# Side-chain swaps in an antibody against a peptidoglycan endopeptidase

The target is a peptidoglycan endopeptidase from Sphingomonadaceae: MTEIVVAARALVGVRFRLHGRDPAHGLDCIGLVALALGRTAPGGYGLRGGDPARVAAALAEAGLVAAPAQDPQPGDILLMRPGAAQLHLGVRTATGLIHADAALGRVVERPGPIPWEVIGSWRRLF

The starting antibody Fv, with its heavy chain (HC) and light chain (LC) each numbered sequentially: VH: EVQLVQSGAEVKKPGSSVKVSCKASGGSLSNHTISWVRQAPGQGLEWMGAIVPELDITNYAQKFQGRVTITADESTSTAYMELSSLRSEDTAVYYCARRPFYEDGFDYWGQGTLVTVSS VL: NFMLTQPHSVSESPGKTVTISCTRSSGSIRDAWVQWYQQRPGSAPTTVIYENSKRPSGVPDRFSGSIDSSSNSASLTISGLKTEDEADYYCQSIDVTNSQMIFGGGTKLTVL

All structures and binding effects here are computed, and it would take experiments to confirm them.

## The HC loops and the target's arginines

The first variant carries HC Y102F in CDR-H3. The short version: likely much worse binding. The tyrosine rests against target R17, whereas the phenylalanine gives up that contact and makes a backbone hydrogen bond to target R15. Farther off, HC D56 loses touch with target P82. Only a hydroxyl has been removed, which suggests that this group helps seat the ring. The starting design remains the parent, meaning the best design so far and the base for the next variant.

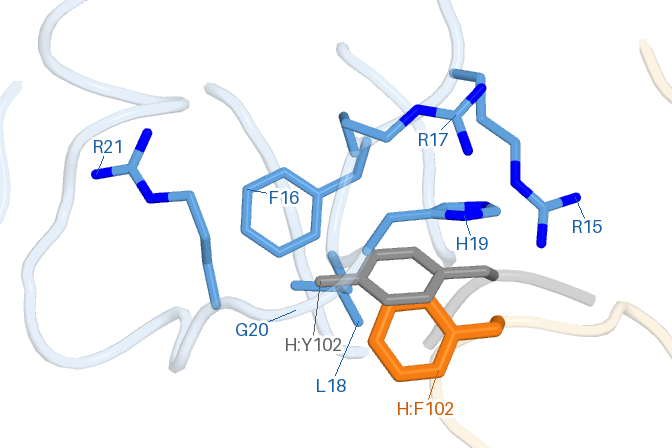
HC Y102F near target R15, F16, R17 and L18, with the old side chain in gray, the new one in orange and the target in blue. In every panel, a dashed line is a polar contact in that particular model; the text goes by what most predictions agree on, which may be fewer bonds.

Next, HC D56A/LC W33D pairs a CDR-H2 swap with a framework swap, and the predicted effect on binding is favorable. HC D56 lies against target P82 and G83, while the alanine meets P82 and Q86. At LC 33, a tryptophan leaning on target R15 becomes an aspartate that forms salt bridges with both R15 and R106. HC D104 also gains a bridge to target R15.

A carboxylate suits two arginines, and a methyl group may suit a proline better than a charge does. The swaps arrive together, though, so neither can claim the gain. Both go into the new parent.

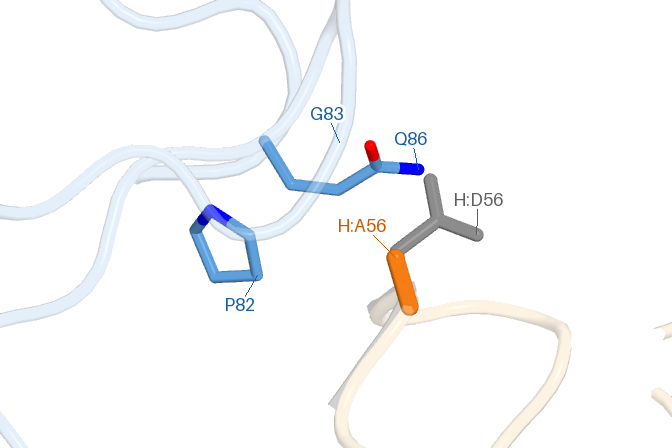
HC D56A beside target P82, G83 and Q86.

Predicted affinity after HC F101L, in CDR-H3: improved. The phenylalanine contacts target F16, and the leucine keeps that contact while adding A102. HC L55 now meets target L18, and HC Y102 hydrogen-bonds to the backbone of that same residue. A smaller, branched side chain may fit this nonpolar spot better than a flat ring, letting its neighbors settle in. The leucine is carried forward.

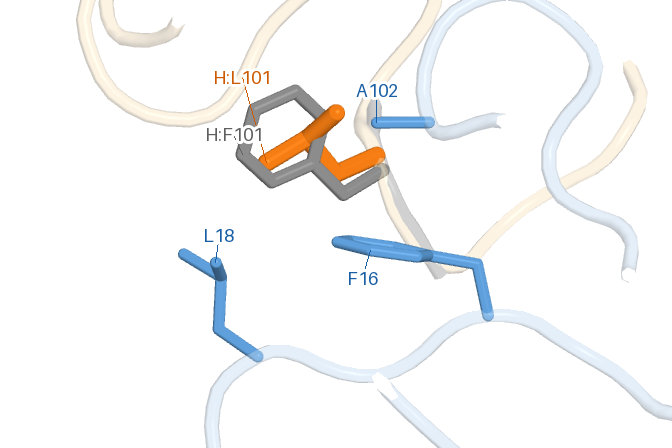
HC F101L with target F16, L18 and A102.

## Around the rim of the interface

All told, the LC T97I variant in CDR-L3 is expected to bind about as well as the parent. Threonine and isoleucine both only graze target E109 and P111, so a greasier side chain probably has little to bury itself against. The parent keeps its threonine.

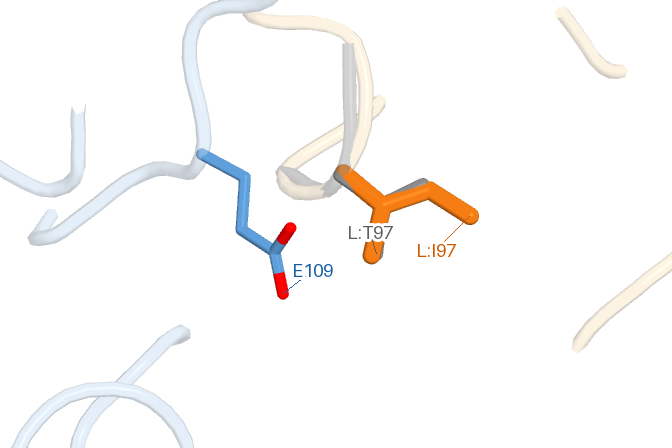
LC T97I next to target E109.

The short version for HC P53Y/A56L, both in CDR-H2: likely worse binding. HC 53 has no lasting contact with the target as either proline or tyrosine. At HC 56, leucine loses the alanine's contacts with target P82 and Q86. Three neighbors let go as well: HC E54 of target Q86, HC L55 of target L18, and HC I57 of target H88.

Losses this widespread suggest that the loop has shifted. Removing a rigid proline or adding bulk at either site could be responsible, and neither swap is kept.

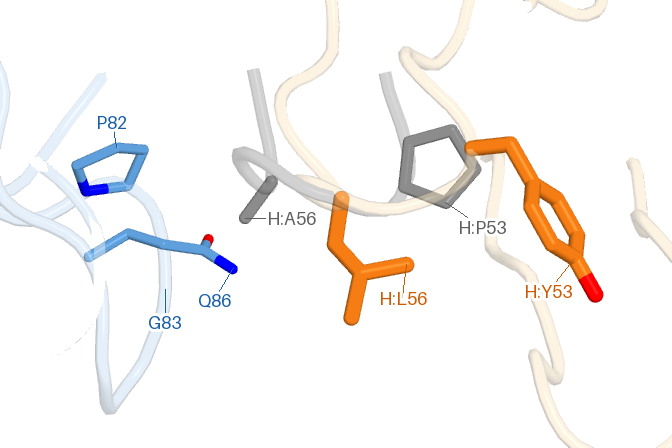
HC P53Y/A56L with target P82, G83 and Q86.

LC D33P returns to the light-chain framework, and the computed call on binding is neutral. The aspartate's salt bridges to target R15 and R106 give way to simple packing against R106. HC Y102 trades its hydrogen bond to target L18 for a packing contact, and HC L55 loses that residue. The two bridges are apparently dispensable, perhaps because exposed charge pairs gain little over being solvated, or because HC D104 still engages both arginines. The parent retains aspartate.

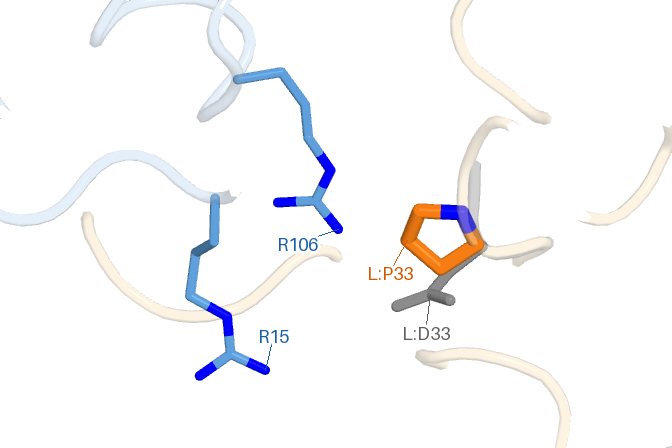
LC D33P facing target R15 and R106.

## The heavy-chain core, around target F16 and D101 to L104

Modelled affinity after HC Y102N: sharply reduced. In the parent, this tyrosine lies against target F16 and R17 and hydrogen-bonds to the L18 backbone. The variant cannot be placed reliably on the target, so its contacts are unknown. Asparagine can form hydrogen bonds, but it presumably lacks the reach and broad surface needed here. The swap is dropped.

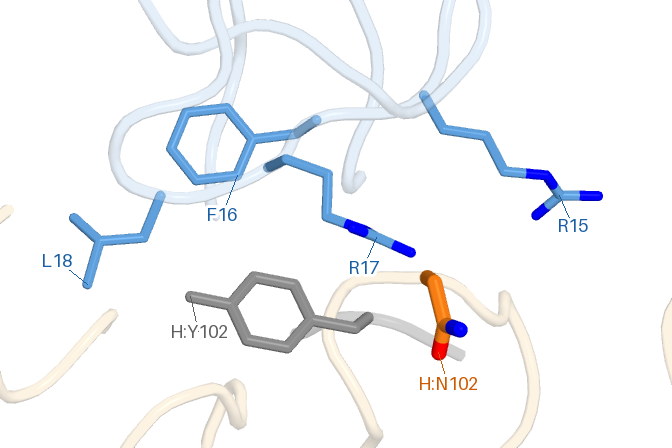
HC Y102N with target R15, F16, R17 and L18.

Overall, the HC N59W variant in CDR-H2 is predicted to bind far more weakly. The asparagine hydrogen-bonds to target D101 and touches L104. Tryptophan spreads across target L104, R110 and W116 but loses the hydrogen bond. LC N98 gains a backbone bond with target E109, yet HC T33, E54 and A56 lose contacts with target A103, Q86 and P82, respectively. The large ring may be wedging the heavy chain away from a site suited to a compact polar group. Asparagine stays.

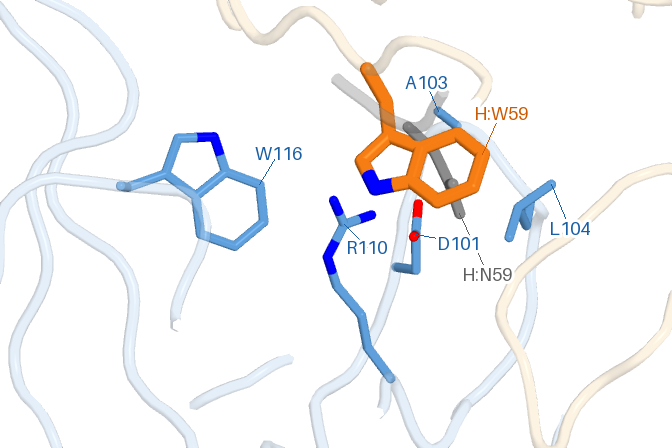
HC N59W among target D101, L104, R110 and W116.

The short version for HC V52A, also in CDR-H2: likely better binding. Valine touches target A102 and A103, while alanine touches only A102. Elsewhere, HC L55 picks up target F16, and HC E74 loses its salt bridge to target R48. These contacts alone do not clearly explain the gain, though a smaller side chain may let the loop sit more comfortably. This variant becomes the parent.

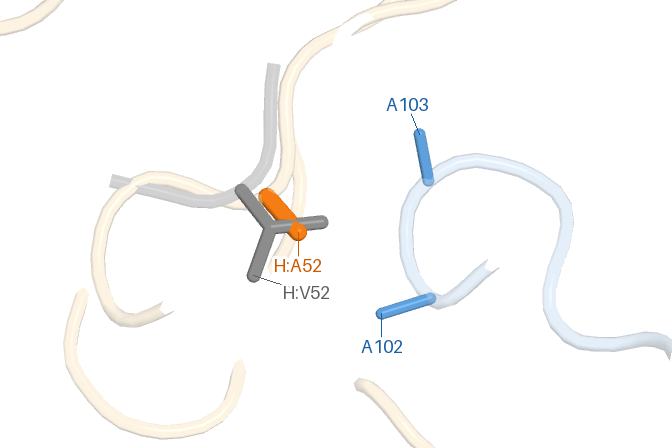
HC V52A beside target A102 and A103.

For HC L101K in CDR-H3, the predicted verdict on binding is strongly unfavorable. Leucine sits against target F16 and A102, whereas the lysine variant yields no trustworthy model of the complex. A plausible cause is the cost of pulling a charged amine out of water and into a nonpolar site. The parent keeps leucine.

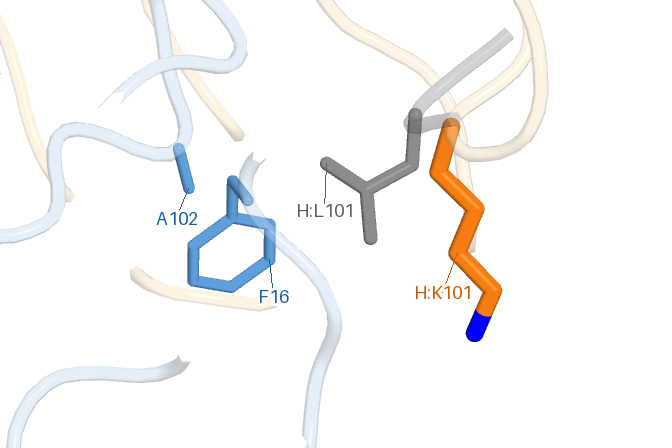
HC L101K, laid onto the parent's pose, with target F16 and A102.

## The target strand from V108 to P111

Expected affinity after LC S99F, in CDR-L3: reduced. Serine contacts target V108 and R110 and holds the E109 backbone through both its own backbone and its side chain. Phenylalanine keeps the packing and adds target P111, but the hydrogen bonding disappears.

HC N59 gains packing with target D101, while HC T58 and Y102 lose their bonds to target R110 and L18, and LC V96 slips off target V108. A small polar residue probably lets this loop lie close enough to pair with the strand. Serine is retained.

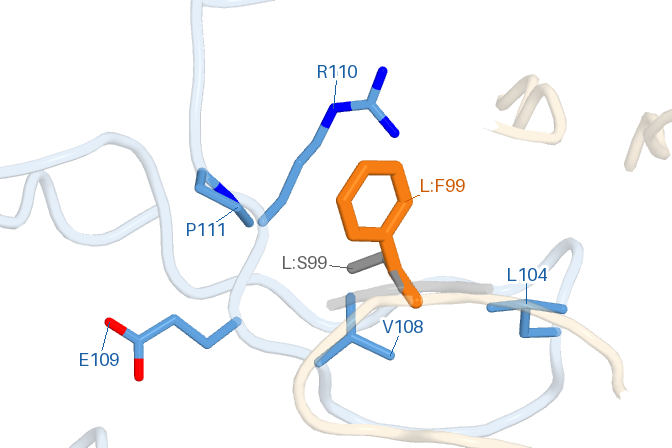
LC S99F along target V108, E109, R110 and P111.

## Along CDR-H2 and CDR-H3

All told, the HC I51S variant in CDR-H2 is predicted to bind much like the parent. Both residues merely brush target A103, which may be why such a large change in size and polarity hardly registers. The parent is unchanged.

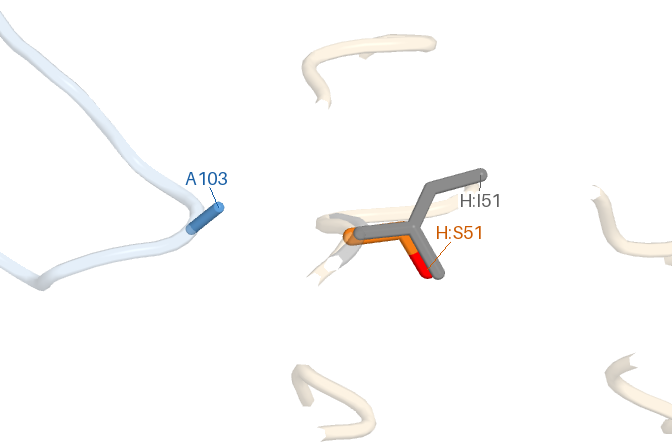
HC I51S near target A103.

The short version for HC T58F, in the same loop: likely no change. The hydrogen bond to target R110 comes from the binder's backbone and survives the swap. The ring adds packing against target P115 and W116. Other contacts appear too, linking HC L55 to target L47, HC E74 to target R48 and LC N98 to target E109. Why these additions bring no clear benefit is not apparent, and the swap is left out.

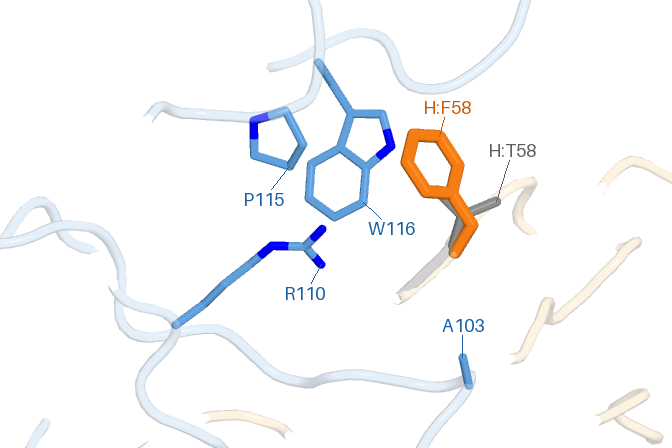
HC T58F with target A103, R110, P115 and W116.

HC Y102D puts an acid into CDR-H3, and the computed effect on binding is strongly unfavorable. Where tyrosine engages target F16, R17 and L18, the aspartate variant has no dependable bound structure. A negative charge might look attractive beside target R17, but it does not appear to make up for the missing ring. Taken with the phenylalanine and asparagine variants, this suggests that the site needs both aromatic surface and a polar tip. Tyrosine stays.

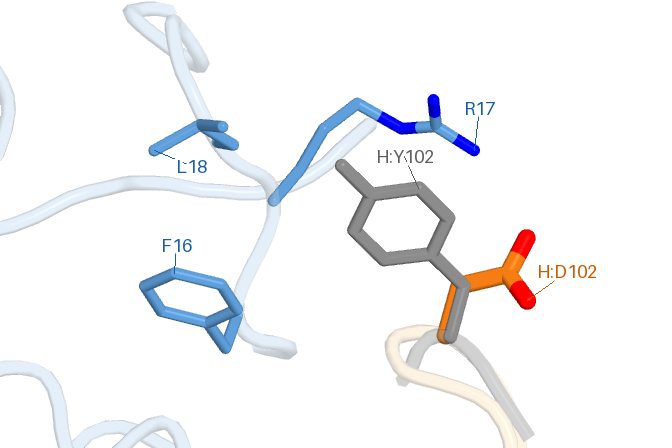
HC Y102D, overlaid on the parent's pose, with target F16, R17 and L18.

## The whole interface

The best design carries HC V52A/D56A/F101L and LC W33D. It is predicted to bind far better than the start, and its interface is modelled with confidence.

Its sequence is: VH: EVQLVQSGAEVKKPGSSVKVSCKASGGSLSNHTISWVRQAPGQGLEWMGAIAPELAITNYAQKFQGRVTITADESTSTAYMELSSLRSEDTAVYYCARRPLYEDGFDYWGQGTLVTVSS VL: NFMLTQPHSVSESPGKTVTISCTRSSGSIRDADVQWYQQRPGSAPTTVIYENSKRPSGVPDRFSGSIDSSSNSASLTISGLKTEDEADYYCQSIDVTNSQMIFGGGTKLTVL

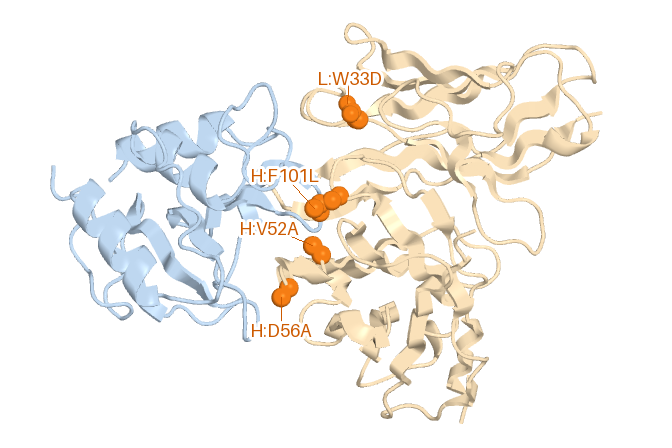
The final complex, with the target in pale blue, the binder in pale orange and the side chains that differ from the start as orange spheres.

The predictions favor a close fit of CDR-H3 against target F16, R17, L18 and A102. That means tyrosine at HC 102, where every replacement tried fares far worse, and a medium-sized nonpolar residue at HC 101, where leucine beats phenylalanine. They also favor compact hydrogen-bonding residues at HC 59 and LC 99: asparagine for target D101 and serine for the target E109 backbone.

In CDR-H2, alanine is preferred to valine at HC 52. Proline at HC 53 and alanine at HC 56 look worth keeping, though both positions are tested only in paired swaps. Acidic residues complement target R15 and R106, but LC 33 does about as well with proline. LC 97, HC 51 and HC 58 each tolerate the one swap tried.

The models argue against lysine at HC 101 and against bulky rings at HC 59 or LC 99, where extra packing comes at the expense of hydrogen bonds and neighboring contacts.